The target is a DUF86 domain-containing protein from Bacteroidales.

Target sequence: MREKVRDKGRLEHILEQLQNVESFLSGKTLADLQADKILQYAVIKSIEIIGEAAYMLSNEFRTQHSEVEWDGIIRMRHVLVHGYYQISVPLVWSIIEEDLPSFKEQIVKLLEITNTSRQTF

Starting nanobody, numbered sequentially along the chain: EVQLVESGGGLVQPGGSLTLSCAASGFTSSIGTMAWYRQAPGKKRELVAGILRSGDTYYMDSVKGRFTISRDNAKNSVYLQMNSLRAEDTAVYYCAAKSSGGILGFDYWGQGTLVTVSS

In silico complex, binder last:
């Protein structure tokens, strides 16, 4: 019971950060991201928070929902940042454009499942 | 089975041109970002150019204006047009692809094709 409530909260944090990335990048292009170090840092921070929240999900939850690439989500900062401040901006952009939309859909589905389980009589 | 097969490498003089091709097979859905990497002897493998599913492109600084990446999504192929080749472009060139939902970077790699730029 407590583990399912905590997992729901982690999923909600993930969704919030995905929405923040969308907001930060609204109307932006790859060239805009390449030119703006503050924007780069904000996006990377949101990605770190997503990874931390995914890491804090219970092992049971992640095992039950193995259709999500949890290890990739948890570790994506390591792929995007080489060294202590060298950001791979094109790879950040490719993940945002190609991978995060489907991941967001997965999170929404998981929140629906978690809410349904809690709403049983 | 997913496979990436490169072709088009060879020996060329400085200032010359080559076109590299990479054909992808065995994917069940659309391929994400495709890219070319290269590795010179004794060097780390480095990203040369990439192209997103959308068609957006990016290049390492030393090849901008000389190299052009393109893709043909109907053929699941990516190309690298290399112009104004220099000795420092000598390397094994690898094709790489991201799978749909693969956040760990490039999941699939070709065996490589050698490009030698020498007079």
């Amino acid at each position: 019971m407590r583990e399912k409530v905590r997992d729901k909260g982690r999923l909600e944090h993930i969704l919030e950060q995905l929405q923040n990335v969308e907001s930060f990048l609204s109307g932006k292009t790859l060239a805009d991201l390449q030119a703006d170090k503050i924007l780069q840092y904000a996006v990377i921070k949101s990605i770190e928070i997503i990874g931390e929240a995914a890491y804090m999900l219970s092992n049971e939850f992640r095992t039950q929902h193995s259709e999500v690439e949890w290890d990739g989500i948890i570790r994506m900062r390591h792929v995007l940042v080489h060294g202590y401040y060298q950001i791979s901006v094109p790879l950040v952009w490719s993940i945002i454009e190609e991978d995060l939309p489907s991941f967001k859909e997965q999170i929404v589905k998981l929140l629906e499942i978690t809410n349904t389980s809690r709403q049983t009589f | 089975e997913v496979q990436l097969v490169e072709s088009g490498g060879g020996l060329v003089q400085p200032g010359g041109s080559l076109t590299l091709s990479c054909a992808a097979s065995g994917f069940t859905s659309s391929i994400g970002t495709m890219a070319w990497y290269r590795q010179a002897p004794g060097k780390k493998r480095e990203l040369v150019a990439g192209i997103l599913r959308s068609g957006d492109t990016y290049y390492m600084d030393s090849v901008k204006g000389r190299f052009t990446i393109s893709r043909d999504n109907a053929k699941n192929s990516v190309y690298l047009q290399m112009n104004s080749l220099r000795a420092e472009d000598t390397a094994v060139y690898y094709c790489a692809a991201k799978s749909s939902g693969g956040i760990l970077g490039f999941d699939y790699w070709g065996q490589g094709t050698l490009v030698t730029v020498s007079s």

Every structure and binding effect described here is predicted by computation, not measured in a laboratory.

Here's what S99D is predicted to do to this binder: it lowers affinity. The binder's S99, in CDR3, only grazes target D99, and with aspartate in its place no reliable bound arrangement emerges. A negative charge beside an acidic target residue plausibly causes repulsion. The starting design remains the incumbent, the best design so far and the one on which the next variant is built.

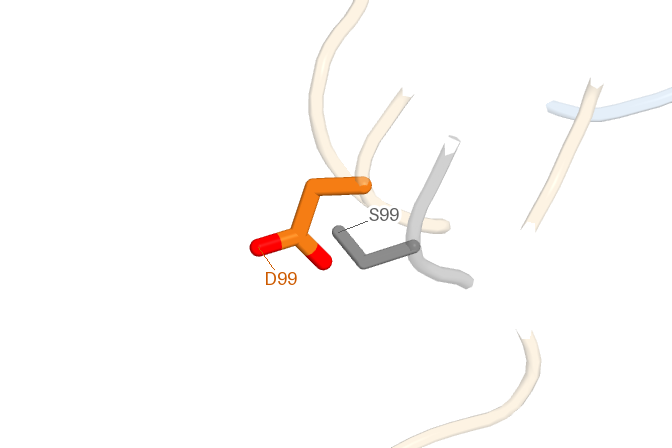
Close-up of S99D, with the old side chain in gray and the new one in orange; target residues, blue in close-ups, are too distant to be drawn here. The close-ups each come from a single predicted structure, whose polar contacts are dashed; a bond that most other predictions lack is treated as absent in the text.

Variant T33R, modelled against the target, shows a loss in affinity. In CDR1, T33 hydrogen-bonds to target E98 through both backbone and side chain, whereas the arginine variant cannot be placed with confidence. Arginine complements glutamate in charge, but it is probably too long for a spot where a short hydroxyl side chain already reaches its partner.

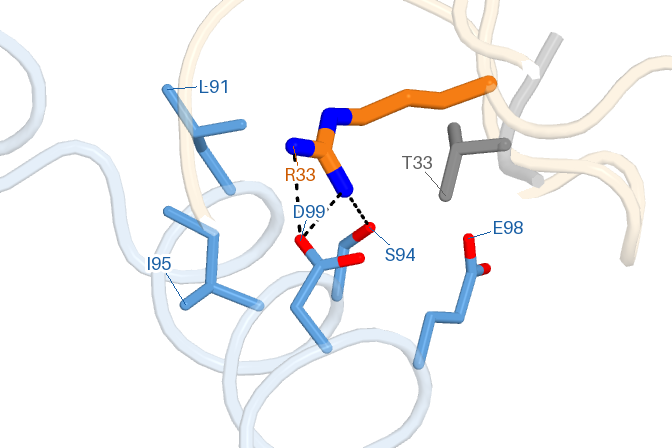
T33R with target L91, S94, I95, E98 and D99.

Predicted binding after L52V is worse than that of the incumbent. L52, in CDR2, rests against target S94, and the valine variant has no dependable pose. Valine is shorter and branches closer to the backbone, so it may fail to reach the target helix.

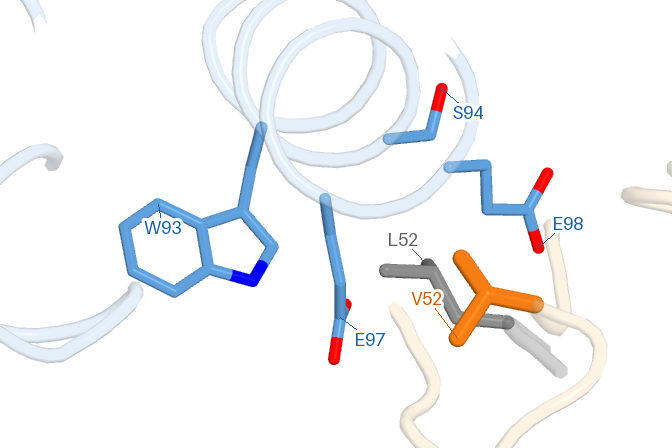
L52V beside target W93, S94, E97 and E98.

The combination of G32Y, T33S and G102S seems to hurt predicted binding. In the incumbent, G32 brushes target E98, T33 hydrogen-bonds to it, and G102 in CDR3 lightly touches target E69 and D99. The variant yields no trustworthy complex. Serine keeps the hydroxyl at position 33, but both glycines gain side chains that could crowd or stiffen their loops, and the blame cannot be divided.

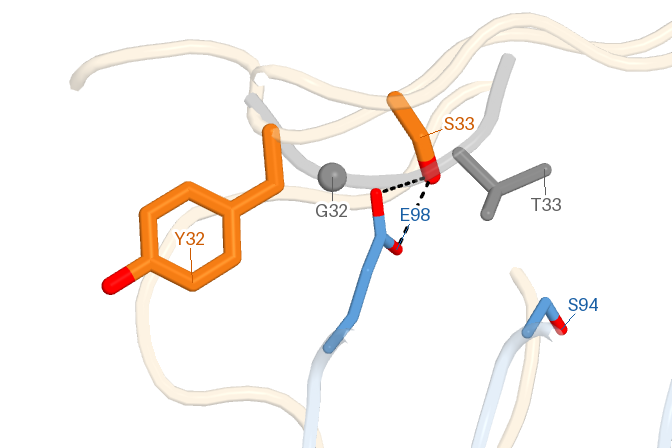
T33S and G32Y with target S94 and E98.

Swapped into the incumbent, Y58V, G102R and I103S impair modelled binding. Y58 in CDR2 lies against target P90, G102 skims target E69 and D99, and I103 in CDR3 nestles among target G72, I73, M76, I95 and D99. No convincing pose survives the replacements. Putting a small polar serine into that largely nonpolar patch is a likely cost, though it is not tested alone.

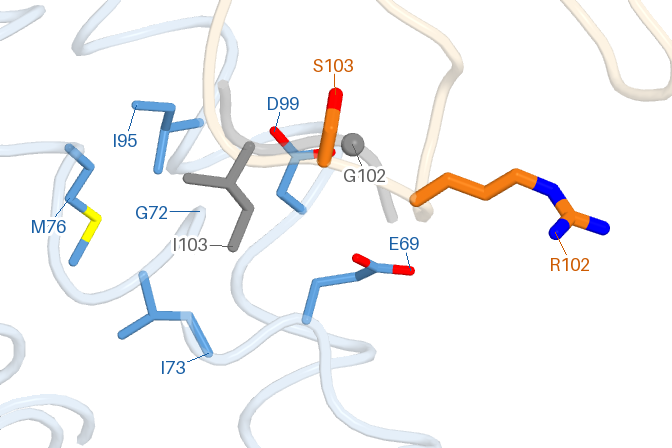
I103S and G102R with target E69, G72, I73, M76, I95 and D99.

Here's what G32R, L52F and G101N together do in the prediction: they lower affinity. Beforehand, G32 grazes target E98, L52 leans on target S94, and G101 in CDR3 just reaches target E69 and D99. Afterwards the binder's placement is uncertain. With every CDR altered at once, the result says little about any single replacement.

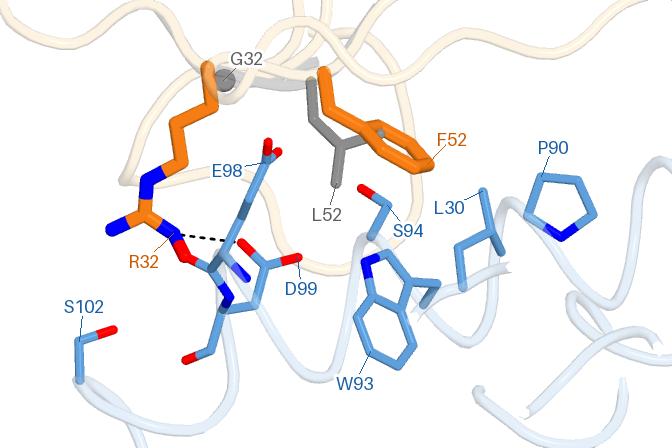
L52F and G32R with target L30, P90, W93, S94, E98, D99 and S102.

The variant carrying Y58V and S99N, assessed against the target, shows a predicted loss in affinity. It replaces the ring that meets target P90 and the serine that brushes target D99, and it finds no clear way to bind. Both variants containing Y58V fare poorly, which suggests that the ring matters, although neither isolates it.

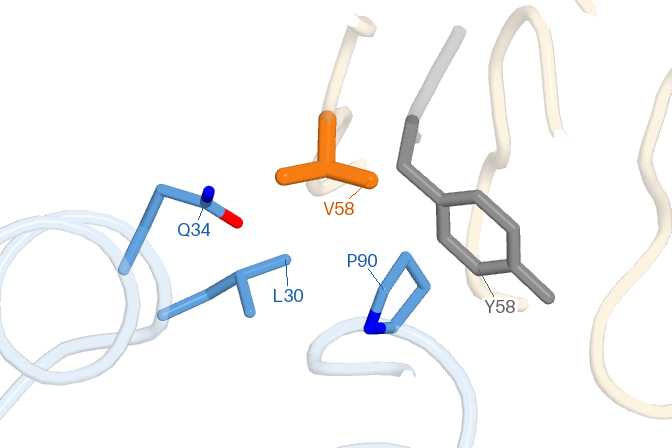
Y58V near target L30, Q34 and P90.

Computed binding after R53K is on par with that of the incumbent. Lysine keeps the backbone hydrogen bond that this CDR2 position makes with target E98, and binder G102 gains a backbone hydrogen bond to target D99. One long, positive side chain apparently substitutes for another here. With no advantage, the replacement is not carried forward.

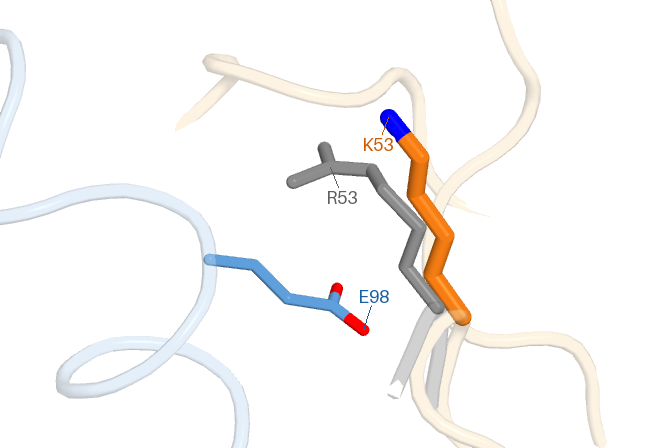
R53K beside target E98.

The pairing of G32A and G105S seems to weaken predicted binding. Binder G32 sits at the edge of target E98, and G105 in CDR3 just meets target V79. Although the new side chains are small, the variant has no well-defined pose. One or both sites may need glycine's compactness or its freedom to adopt unusual backbone angles.

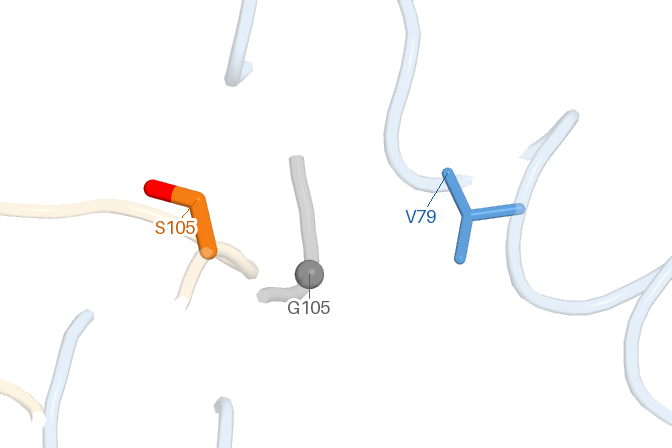
G105S beside target V79.

Introduced alone into the incumbent, G102R impairs predicted binding. G102 makes only glancing contact with target E69 and D99, and arginine leaves the complex poorly defined. Nearby acidic residues are apparently not enough to make a positive charge useful, and the contacts do not reveal the cause of the loss.

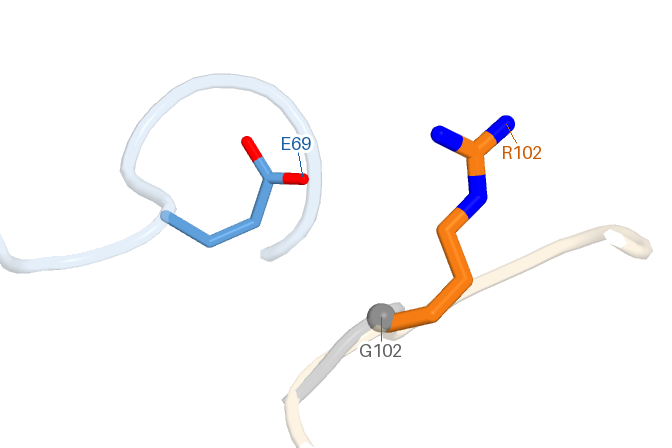
G102R beside target E69.

Here's what R53G does to this binder in the model: it lowers affinity. R53 forms a backbone hydrogen bond with target E98, while the glycine variant cannot be positioned reliably. Since lysine is tolerated, the side chain probably contributes too, either by holding a positive charge near the glutamate or by keeping CDR2 less flexible than glycine does.

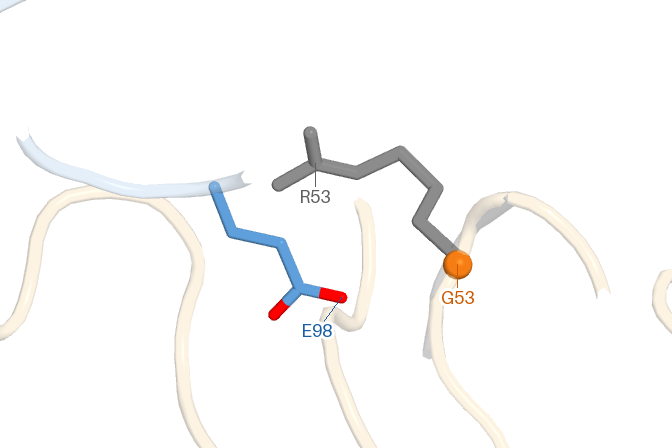
R53G beside target E98.

The variant with L52F and I103M, modelled against the target, shows a gain in affinity. Where L52 meets only target S94, F52 spreads across target L30, P90, W93 and S94. M103 keeps isoleucine's contacts with target G72, I73, M76 and D99, and trades target I95 for L100 and F103. Binder T33 and K98 also gain hydrogen bonds to target S94.

A broad ring and a long, flexible side chain plausibly fill these two nonpolar patches more completely. The earlier loss involving L52F may therefore have come from the replacements that accompanied it. This variant becomes the incumbent, and both replacements are carried forward.

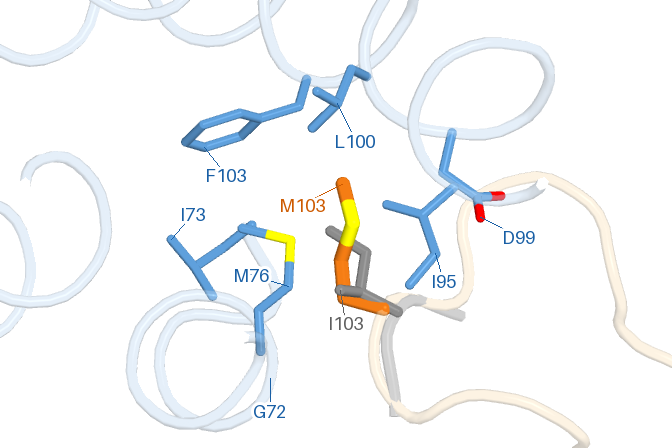
I103M with target G72, I73, M76, I95, D99, L100 and F103.

Predicted binding after G32R, T33R and L104W is far worse than that of the new incumbent. Before the change, G32 skims target E98, T33 hydrogen-bonds to target S94 and E98, and L104 in CDR3 rests on target G72. Afterwards no credible complex forms. T33R is already unfavorable alone, and the other two bulky side chains may add crowding.

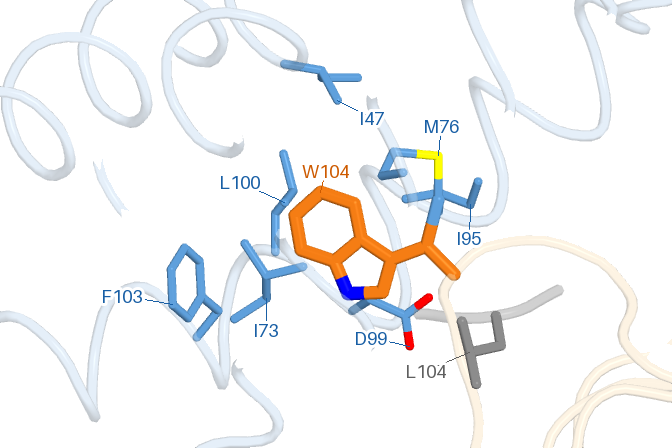
L104W with target I47, I73, M76, I95, D99, L100 and F103.

Combining R53Y, M103I and G105R seems to hurt modelled binding badly. In the incumbent, R53 both hydrogen-bonds to and lies against target E98, M103 reaches target L100 and F103, and G105 grazes target V79 and L91. The variant's pose is unresolved. Losing the charge at 53, shortening 103 and enlarging 105 could each contribute.

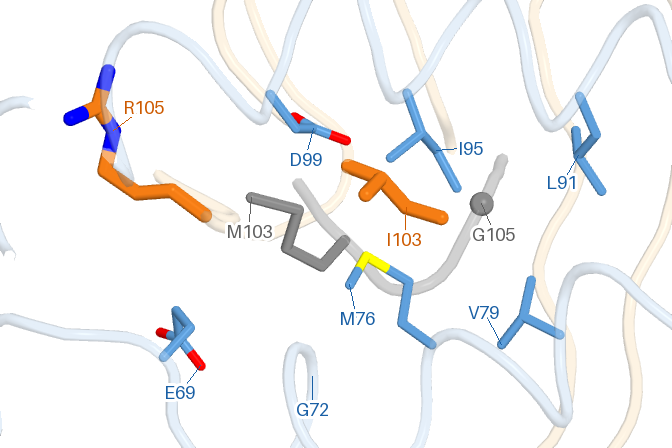
M103I and G105R with target E69, G72, M76, V79, L91, I95 and D99.

Swapped into the incumbent, G102K does not appreciably alter predicted binding. Lysine touches target E69 and D99 only lightly, as glycine does, and adds a faint contact with target G72. It forms no salt bridge, and binder T33 and K98 lose their hydrogen bonds to target S94. The contacts do not explain why lysine is tolerated when arginine, in the starting design, is not. The incumbent keeps its glycine.

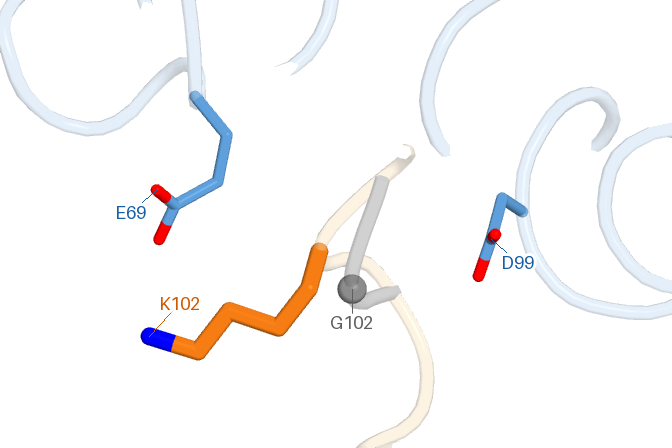
G102K with target E69 and D99.

Here's what S29F, Y58F and S100A are predicted to do together: they raise affinity. Position 29 in CDR1 has no lasting contact with the target before or after. F58 lies on target P90 just as tyrosine does, so that contact does not need the hydroxyl. A100 in CDR3, like serine, only brushes target E98 and D99.

What is new is a hydrogen bond between the backbones of binder G101 and target E98. A subtle adjustment of CDR3 may underlie the gain, but no single replacement can be credited. All three pass into the new incumbent.

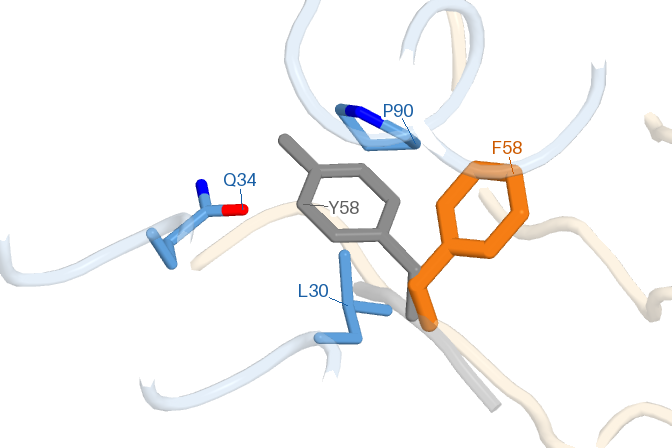
Y58F near target L30, Q34 and P90.

Variant F52I, modelled against the target, shows a large loss in affinity. Isoleucine retains the contact with target S94 but gives up target L30, P90 and W93. The effect spreads: binder R53 no longer rests against target E98, and binder K98 loses both its packing and its hydrogen bond with target S94. This single replacement shows the value of F52, whose ring probably seats the neighboring residues as well as covering its own patch.

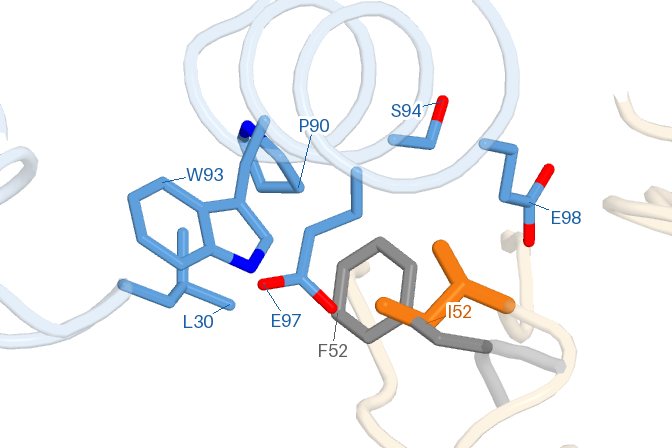
F52I with target L30, P90, W93, S94, E97 and E98.

Computed binding after M103I is worse than that of the incumbent. Both side chains contact target G72, I73 and D99, but isoleucine picks up target M76 while losing target L100 and F103. The two are similar in size and both nonpolar, so shape is the likely difference: unbranched methionine reaches farther. M103 stays.

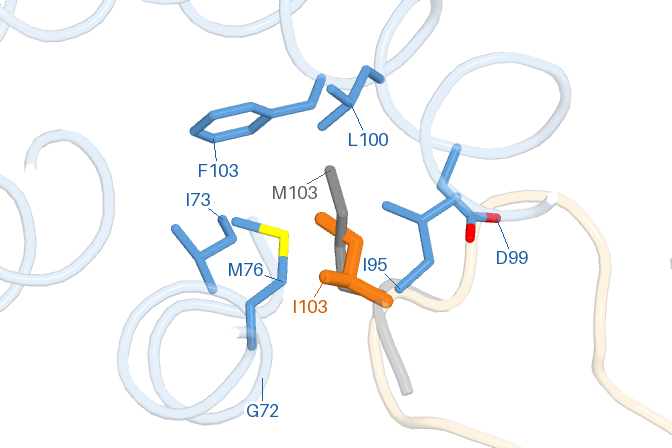
M103I with target G72, I73, M76, I95, D99, L100 and F103.

The G101I replacement seems to help predicted binding. G101 makes backbone hydrogen bonds with target E98 and D99, whereas I101 presses against target E69, G72, I73 and D99 and makes a backbone hydrogen bond with target R75. The binder shifts on the target, bringing its L104 against target L91 and V92, and its F106 against target L91.

The move has costs. Binder T33 loses its hydrogen bond to target S94, and binder K98 loses its packing against target S94 and its salt bridge with target E98. The added nonpolar contact presumably outweighs these losses, and the variant becomes the incumbent.

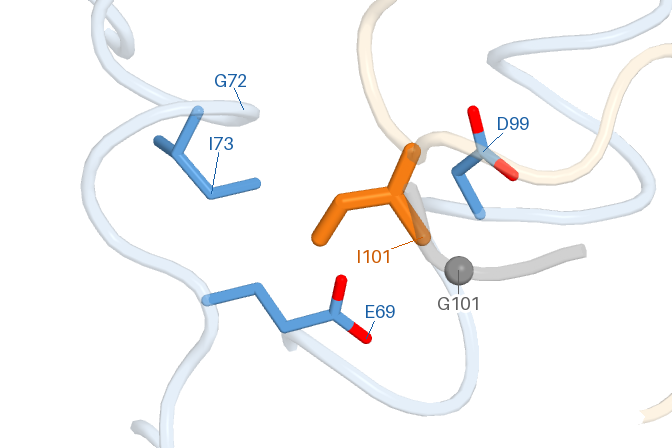
G101I, with the old binder laid onto the new pose, beside target E69, G72, I73 and D99.

The best design overall carries S29F, L52F, Y58F, S100A, G101I and I103M. It is predicted to bind far better than the starting nanobody, and its interface is modelled with confidence.

Final sequence: EVQLVESGGGLVQPGGSLTLSCAASGFTFSIGTMAWYRQAPGKKRELVAGIFRSGDTFYMDSVKGRFTISRDNAKNSVYLQMNSLRAEDTAVYYCAAKSAIGMLGFDYWGQGTLVTVSS

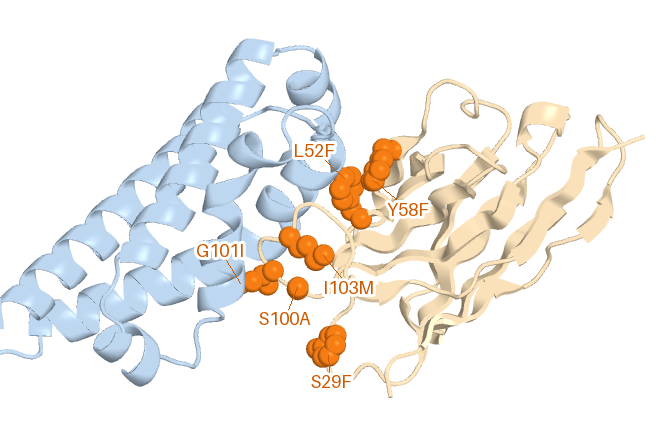
The whole final complex, with the target in pale blue, the binder in pale orange and the side chains that differ from the start as orange spheres.

Against this target, the predictions favor a binder that covers two largely nonpolar patches while keeping polar contacts with target E98 and D99. On the patch formed by target L30, P90 and W93, they favor phenylalanine at binder position 52, with another aromatic ring at 58 resting on target P90. Around target G72 and I73, they favor a hydrophobic side chain from CDR3. Methionine at 103 serves better than isoleucine before the pose shifts; in the final pose I101 covers these residues and M103 is no longer among the main contacts. Binder L104 and F106 extend the nonpolar contact to target L91.

For the polar contacts, the predictions favor a short hydrogen-bonding threonine at 33 and arginine or lysine at 53, both facing target E98. Target D99 takes a salt bridge from binder K98 and a backbone hydrogen bond from binder G102. Binder D56 lies close to the like-charged target E97, a possible liability that no variant tests.

The predictions disfavor valine or isoleucine at binder position 52, aspartate at 99, glycine at 53, and arginine at 33 or 102 despite the acidic neighbors. Variants that replace G32 or G105, or put valine at 58, also fare worse, though only ever in combination with other replacements. Overall, the modelled gains go with well-fitted nonpolar side chains, and none comes from adding charge.